Fitting a nanobody to a rhodanese-like protein

How can a binder cover hydrophobic side chains when charged ones lie all around them? This is the problem posed by a site on a rhodanese-like domain-containing protein from a Chitinophagales bacterium, where leucine, isoleucine and phenylalanine sit among glutamate, lysine and arginine. Burying nonpolar surface usually pays, but a charge stripped of water needs a new partner. All structures and binding effects described here are computed, not measured.

The target sequence is: MNTMIPSITLHELKNLLEKDHEKVLLIDVRSKEEFETQHIPGAVNIPASELKELEQNSTERKTIVTICNHGGNRSQNAAQAFRDSGAKNSHYLEGGTAGWFDQETKVSSIH

The starting nanobody is: QVQLVESGGGLVQAGGSLRLSCAASGNSFTLAVMGWYRQTPGSQRELVATIVRIRGKFAGNTNYVDSVKGRFTISGDNAKNTVYLQMSSLKPEDTAVYYCNLDVILAPTPVESSYWGQGTQVTVSS

In silico complex, binder last:
């Protein structure tokens, strides 16, 4: 059985940002090209390939949320890499960038 | 401790150029983001541009707010431990106080999560 990597839902992320946005860091681990096409506002782009050389025994200063297109392997592996380096408060975003913008563009037809 | 010192602001005519500098001291970060923000009176600080630092060195990971894309370039000089904002094709709406920021993601020792410079005024006249 694989160890489950901690995640955060889109709802949970929006609550954290509302409560204390200065303590949350959004890290988009997609390519620069994907990031430039569309990204969650406030996210920082650090492609997953650049996270392979993180030093051990580091401490995070904020809640780290890793983001890819749909909460897939790139973001899950990135969250694990941060945790392996010592940043225990690291999570991947369920639904990813696509999920975030699907929620923002869902303007229901209210009758 | 980390100190950030901005310079390079001033008065310039529309269409002109300026280069802002932010010299940093006291680096001990595994992963950090440096950037430029700007603020006009009565408004919140607005992100302008960011650049990532990995093990103290500037990486090529940059981002810009849409309003400055193609006109502003953020870069870093590892030897001088300095980040730059090259501003070109300046417009009156670029008038603001520009602040240098360092946001710490990972560090091997306890440090502040964020550091700010004192700000430097940029004024673009028509």
């Amino acid at each position: 059985m694989n160890t489950m990597i901690p995640s955060i839902t889109l709802h949970e992320l929006k609550n954290l940002l509302e409560k204390d946005h200065e303590k949350v860091l959004l890290i988009d681990v997609r390519s620069k090209e994907e990031f430039e096409t569309q990204h969650i506002p406030g996210a920082v782009n650090i492609p997953a390939s650049e996270l392979k050389e993180l030093e051990q025994n580091s401490t995070e200063r904020k809640t780290i949320v890793t983001i890819c297109n749909h909460g897939g392997n790139r973001s899950q592996n990135a969250a694990q890499a941060f945790r392996d380096s010592g940043a225990k408060n690291s999570h991947y975003l369920e639904g990813g960038t696509a999920g975030w913008f699907d929620q923002e563009t869902k303007v229901s037809s209210i009758h | 401790q980390v100190q950030l010192v901005e310079s390079g602001g001033g008065l310039v005519q529309a269409g002109g150029s300026l280069r802002l500098s932010c010299a940093a001291s006291g680096n001990s970060f595994t992963l950090a983001v440096m950037g430029w923000y700007r603020q006009t009176p009565g408004s919140q600080r607005e992100l302008v541009a960011t650049i990532v630092r990995i093990r103290g060195k500037f990486a090529g990971n940059t981002n810009y707010v849409d309003s400055v894309k193609g006109r502003f370039t953020i870069s870093g000089d590892n030897a001088k431990n300095t980040v730059y904002l090259q501003m070109s094709s300046l417009k009156p709406e670029d008038t603001a106080v520009y602040y240098c920021n360092l946001d710490v993601i990972l560090a091997p020792t306890p440090v502040e999560s964020s550091y700010w410079g004192q700000g430097t005024q940029v004024t673009v006249s028509s």

Residues are numbered sequentially along each chain, not by an antibody scheme. Each variant is made from the best design so far, called the reference, and is compared with it.

In the binder's CDR1 loop, Thr30 rests against target Glu55, while Ile54 in CDR2 only grazes target Glu50. What happens when Thr30His and Ile54Leu are made together?

Prediction: The modelled interface improves, and this variant becomes the reference. His30 lies against target Glu55 and Ser58, hydrogen bonding to both, and binder Leu54 meets target Glu53. The longer reach of histidine or the different branching of leucine may help, but their effects cannot be separated here.

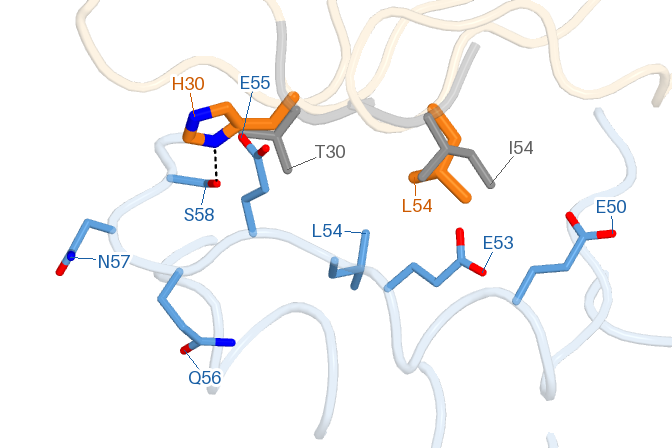
Thr30His and Ile54Leu near target Glu50, Glu53, Glu55 and Ser58, with old side chains gray, new ones orange and target residues blue. Throughout, dashed lines are the polar contacts of just the one model drawn; the discussion ignores those that don't recur across predictions.

Binder Leu31, in CDR1, touches target Ile46 and Phe82. What does Leu31Trp do?

Prediction: It is expected to enhance affinity and is carried forward. Trp31 lies against target Leu54 instead. The binder's own Leu54 now covers target Ile46 and Glu50, and binder Arg55 bonds to the Glu50 backbone, although His30 loses its hydrogen bonds. The large ring seems to let CDR1 and CDR2 share the hydrophobic surface more effectively.

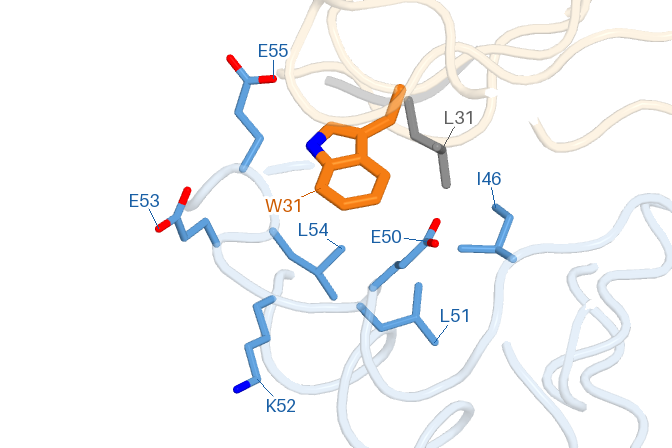
Leu31Trp beside target Ile46, Leu51 and Leu54.

Binder His30 now only brushes target Glu55. How does the reversion His30Thr fare?

Prediction: Expected affinity is about the same, so His30 stays. Thr30 hydrogen bonds to target Glu55, while binder Gly60 loses its backbone bond to target Lys32. With Trp31 present, either polar side chain appears adequate.

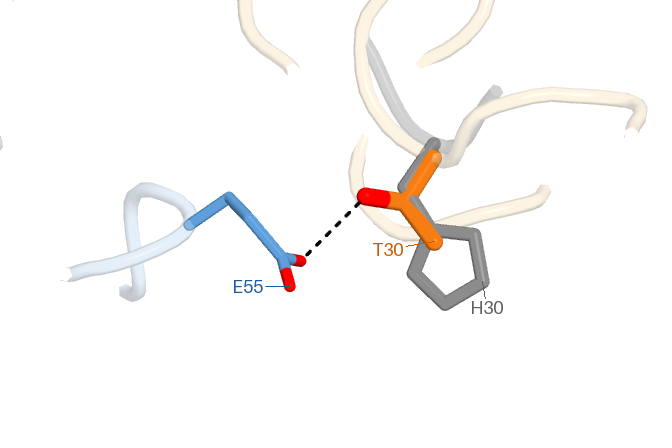
His30Thr next to target Glu55.

Ala107, in the binder's CDR3, makes a backbone-to-backbone hydrogen bond with target Thr59. What follows from Ala107Leu?

Prediction: The mutation is computed to be unfavorable and is dropped. Leu107 keeps the bond and adds contact with target Thr59, Glu60 and Arg61, but binder Pro108 leaves target Glu55 and binder Ser113 leaves target Lys62. Hydrophobic bulk against this polar stretch may displace the rest of the loop.

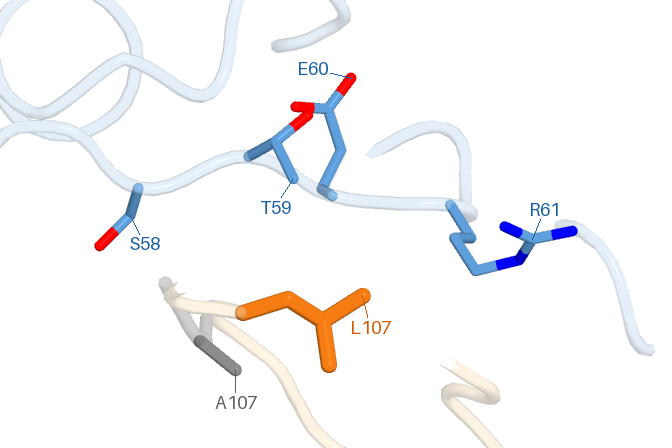
Ala107Leu alongside target Thr59, Glu60 and Arg61.

Binder Pro108, also in CDR3, leans on target Glu55. What is the effect of Pro108Ser?

Prediction: The modelled interface is about as good as before, and the reference stands. Ser108 hydrogen bonds to the same glutamate, perhaps an even trade for the contact and rigidity of proline.

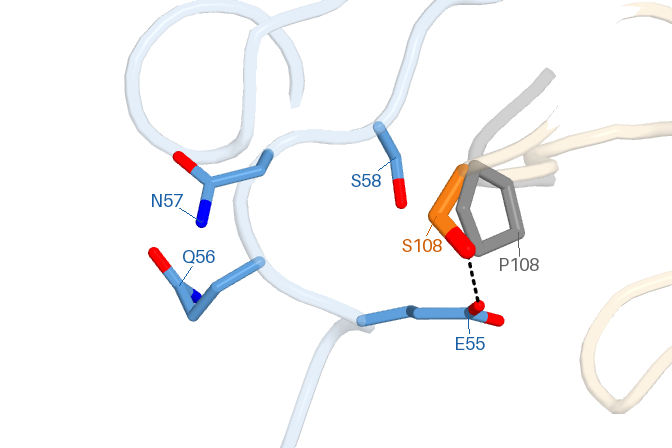
Pro108Ser near target Glu55 through Ser58.

Binder Leu54 sits against target Ile46 and Glu50. How does the site respond to Leu54Phe?

Prediction: The modelled interface deteriorates sharply, so leucine stays. Phe54 touches target Glu53 in place of Ile46 and Glu50. The rigid ring probably cannot settle where leucine fits, and so gives up a hydrophobic contact.

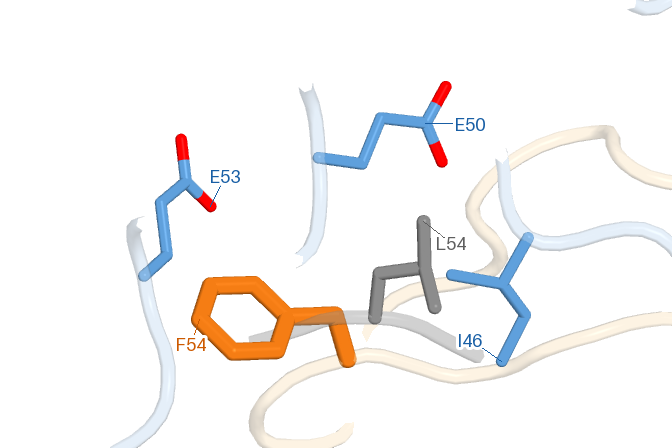
Leu54Phe with target Ile46, Glu50 and Glu53.

In CDR3, Ile105 contacts target Leu25 and Phe82, and Pro110 contacts target Thr59 and Arg61. What comes of pairing Ile105Phe with Pro110Ser?

Prediction: The pair is expected to reduce affinity and is not kept. Phe105 additionally reaches target Ile46, whereas Ser110 retains only a glancing contact with Arg61. Crowding by the ring or loss of the proline's support could each be responsible.

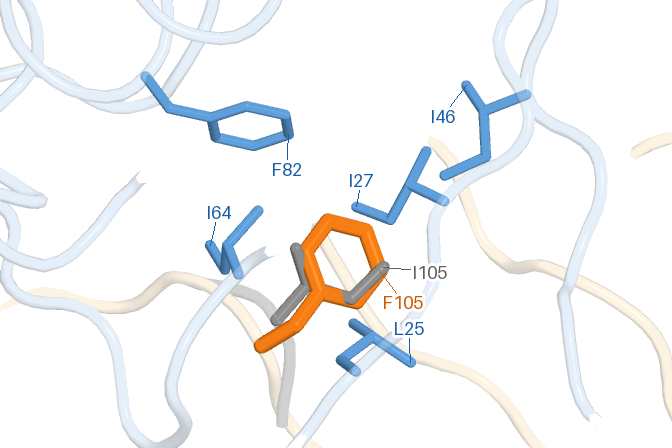
Ile105Phe among target Leu25, Ile46 and Phe82.

What if binder Ile105, against target Leu25 and Phe82, is changed alone by Ile105Thr?

Prediction: This is computed to be strongly unfavorable, and isoleucine remains. Thr105 still touches target Leu25 but trades Phe82 for Lys62 and Ile64. Binder Leu106 shifts from target Leu54 and Ser58 to Leu25 and Ile27, and the backbone bond to target Thr59 disappears. A smaller, polar residue apparently underfills the patch, and the loop rearranges.

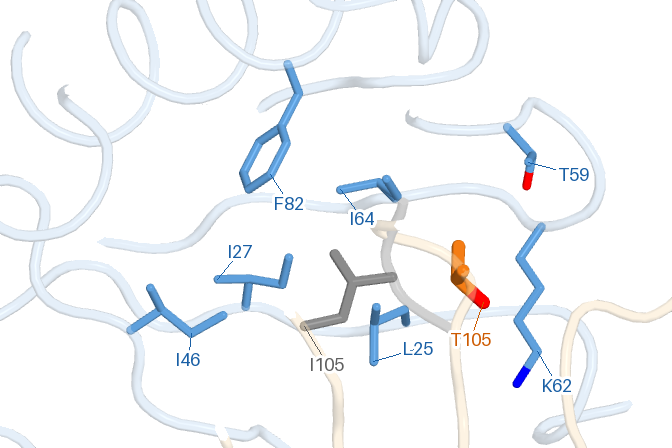
Ile105Thr among target Leu25, Lys62, Ile64 and Phe82.

Val52 in CDR2 touches target Ile46, and binder Ala107 pairs with the backbone of target Thr59. What do Val52Thr and Ala107Ile do together?

Prediction: They are expected to reduce affinity greatly and are discarded. Thr52 bonds to the backbone of target Asn45, and Ile107 keeps the Thr59 bond. However, binder Asp103 loses its salt bridge to target Lys62, and binder Ile105 and Leu106 part from target Phe82 and Leu54, respectively. Either mutation might be unseating CDR3.

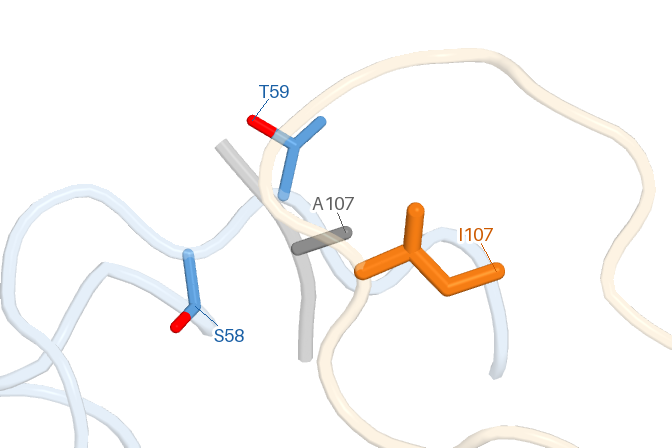
Ala107Ile beside target Ser58 and Thr59.

Binder Trp31 lies on target Leu54. How does Trp31Tyr compare?

Prediction: The exchange is computed to be roughly neutral, leaving Trp31 in place. Tyr31 keeps that contact and also meets target Glu55, hydrogen bonding to its backbone. Either aromatic ring seems able to cover the leucine.

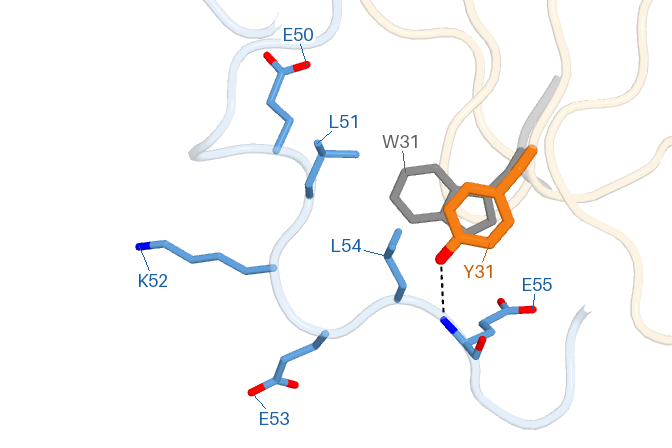
Trp31Tyr near target Leu54 and Glu55.

Glu112 in CDR3 scarcely reaches target Arg61. Does Glu112Trp alter the picture?

Prediction: Modelled affinity hardly moves, and the reference is unchanged. Trp112 finds no lasting partner on the target, so its large surface presumably goes unused.

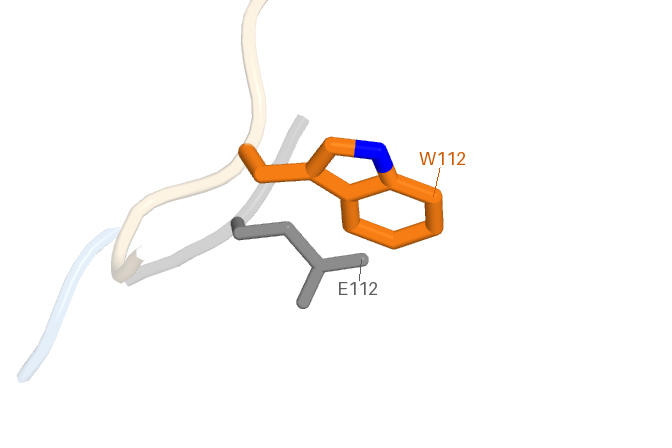
Glu112Trp, with no target residue close enough to draw.

Binder Leu54 contacts target Ile46 and Glu50, while Leu106 in CDR3 nestles among target Leu54, Ser58 and Phe82. What is the result of Leu54Ile with Leu106Tyr?

Prediction: The modelled interface deteriorates markedly, and both leucines stay. Each new residue keeps the old partners, and Tyr106 adds target Glu55 and Glu60, with a hydrogen bond to the Glu55 backbone. Binder Asn61 loses its bond to the backbone of target Asn45, but the contacts do not readily explain so large a decline or show which mutation causes it.

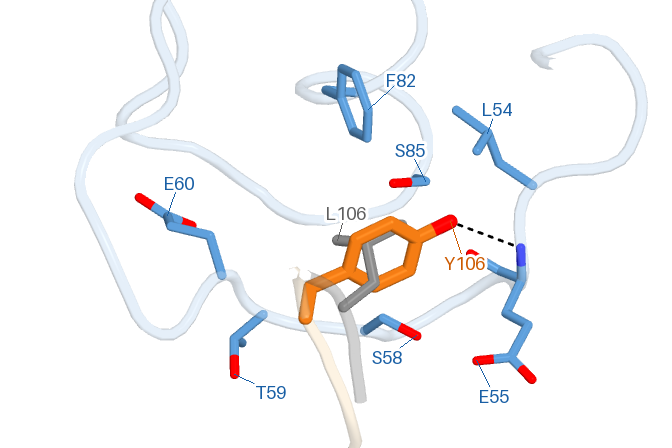
Leu106Tyr among target Leu54, Glu55, Ser58, Glu60 and Phe82.

Binder Ala107 holds target Thr59 through its backbone. How does Ala107Asn turn out?

Prediction: Little change in affinity is expected, and alanine is retained. The backbone bond persists, and binder Leu106 gains contact with target Glu55. A modest polar side chain may suit these polar surroundings better than leucine does.

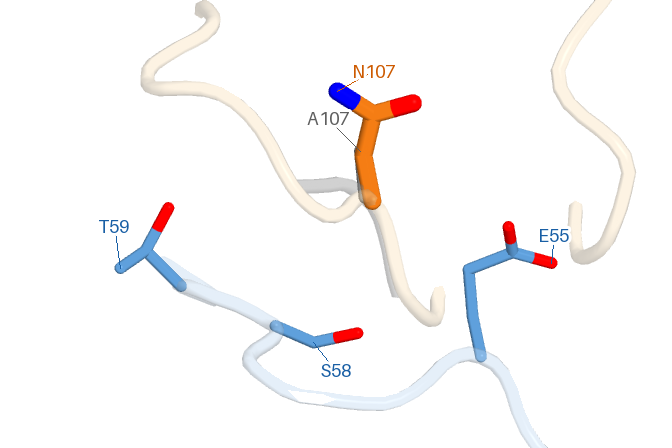
Ala107Asn near target Glu55, Ser58 and Thr59.

Binder Trp31 covers target Leu54, and binder Pro108 touches target Glu55. What happens with Trp31Leu plus Pro108Val?

Prediction: The combination is computed to be highly unfavorable and is set aside. Val108 still touches Glu55, but Leu31 returns to target Ile46 and Phe82, and binder Leu54 comes off Ile46. This reverses the arrangement seen with tryptophan, a plausible cause, though valine may contribute.

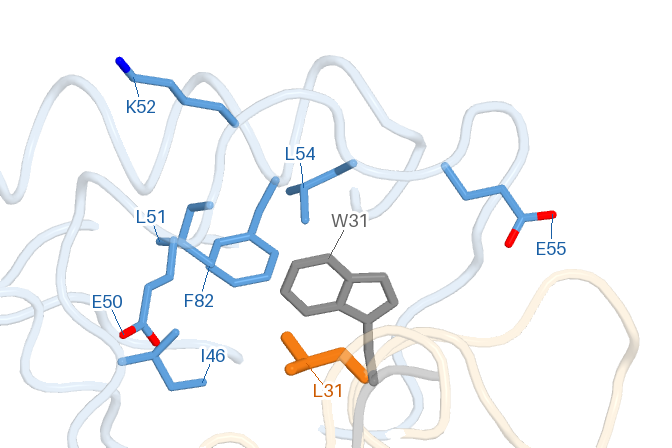
Trp31Leu with target Ile46, Leu54 and Phe82.

With binder His30 skimming target Glu55 and Trp31 on target Leu54, what does restoring the original CDR1 through His30Thr and Trp31Leu do?

Prediction: It is expected to reduce affinity substantially, so the reference holds. Thr30 hydrogen bonds to target Asn57, and Leu31 again takes target Ile46 and Phe82 as binder Leu54 loses Ile46. Because His30Thr alone is neutral, the missing aromatic ring is the likelier cause.

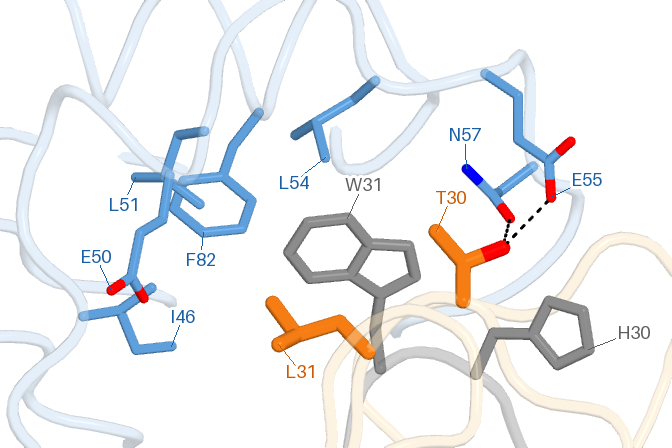
Trp31Leu and His30Thr near target Ile46, Glu55, Asn57 and Phe82.

What does Ala107Tyr bring to the binder position that pairs with the backbone of target Thr59?

Prediction: The modelled interface deteriorates, and the mutation is left behind. Tyr107 keeps the bond and gains nothing. The contacts offer no explanation, although the result agrees with a dislike of large, mostly nonpolar groups here.

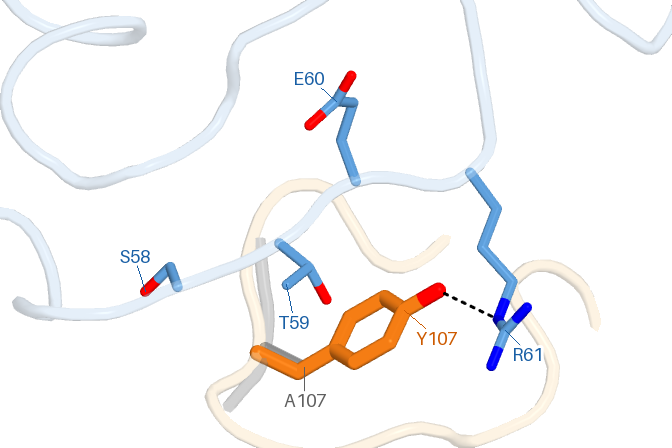
Ala107Tyr alongside target Ser58 through Arg61.

Binder Ile105 meets target Leu25 and Phe82, and the backbone of Val111 in CDR3 bonds to target Arg61. How do Ile105Trp and Val111Glu fare together?

Prediction: They are computed to be very unfavorable, and neither is adopted. Trp105 spreads onto target Ile27 and Ile46 as well, and Glu111 keeps the backbone bond without forming a salt bridge. Binder Leu106 loses target Leu54, which suggests that the indole crowds its neighbor, but a cost from glutamate cannot be excluded.

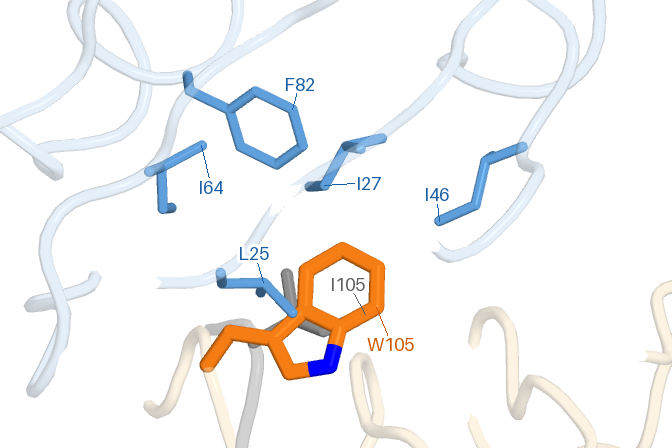
Ile105Trp among target Leu25, Ile27, Ile46 and Phe82.

Val104 in CDR3 makes only marginal contact with target Leu25. What is the effect of Val104Pro?

Prediction: The modelled interface improves, making this variant the reference. Pro104 itself merely grazes target Arg61. Elsewhere, binder His30 regains its hydrogen bond to target Glu55, while binder Val111 loses its backbone bond to Arg61. These exchanges do not clearly explain the gain; proline may restrict the loop to a shape that suits the site.

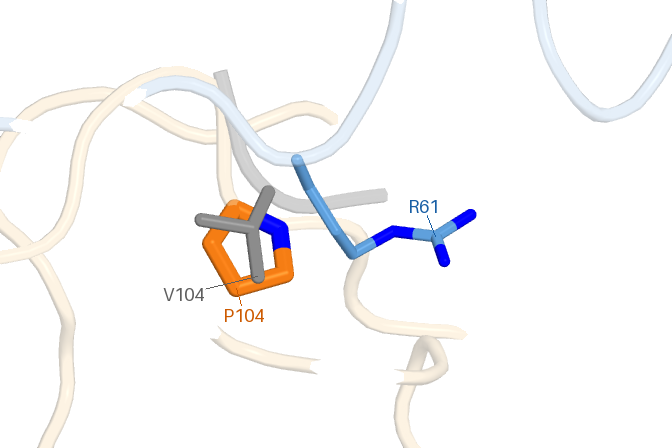
Val104Pro near target Arg61.

Binder Val111 now rests against target Arg61. What does Val111Leu change?

Prediction: Computed affinity stays about level, and valine is kept. Leu111 touches the same arginine, so the extra carbon apparently adds little.

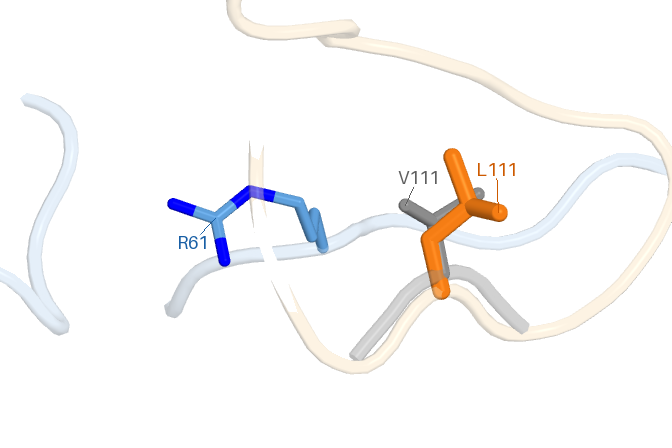
Val111Leu beside target Arg61.

The best design overall carries Thr30His, Leu31Trp, Ile54Leu and Val104Pro. Together they are expected to enhance affinity greatly over the start, and the interface is modelled with confidence.

Its sequence is: QVQLVESGGGLVQAGGSLRLSCAASGNSFHWAVMGWYRQTPGSQRELVATIVRLRGKFAGNTNYVDSVKGRFTISGDNAKNTVYLQMSSLKPEDTAVYYCNLDPILAPTPVESSYWGQGTQVTVSS

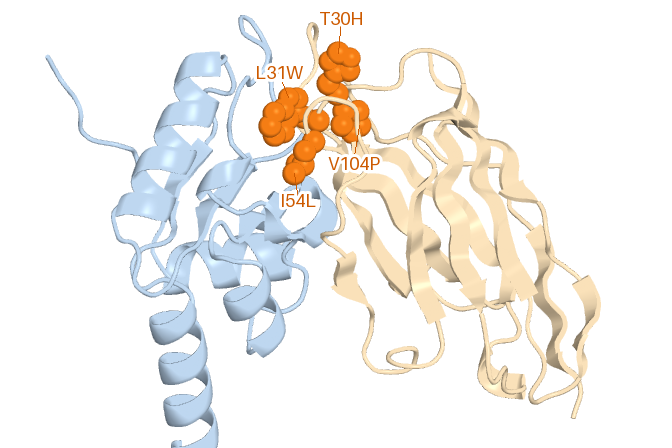
The final complex, with the target pale blue, the binder pale orange and side chains that differ from the start as orange spheres.

What, then, does this target want from a binder? The predictions favor closely fitted hydrophobic side chains. Binder position 31 prefers an aromatic ring, tryptophan or tyrosine, over target Leu54, with leucine at binder position 54 against target Ile46 and Glu50. In CDR3, they favor Ile105 on target Leu25 and Phe82 and Leu106 on target Leu54, Ser58 and Phe82, preceded by proline at 104. Binder Val33 and Val52 cover target Val44.

Polar contacts surround this core in the model. Binder Arg55 forms a salt bridge with target Glu50, binder Asp103 pairs with target Arg61 and Lys62, and the backbone at binder position 107, where alanine or asparagine serves, bonds to target Thr59. Binder positions 30, 108, 111 and 112 each tolerate the single substitution tried on its own there.

The predictions disfavor leucine at binder position 31, phenylalanine at 54, threonine at 105, and leucine or tyrosine at 107. Aromatic rings at 105 or 106 also look risky, though they appear only alongside other mutations. At this site, a side chain that touches more of the target often comes with a poorer modelled interface, so each mutation is best judged together with what its neighbors lose.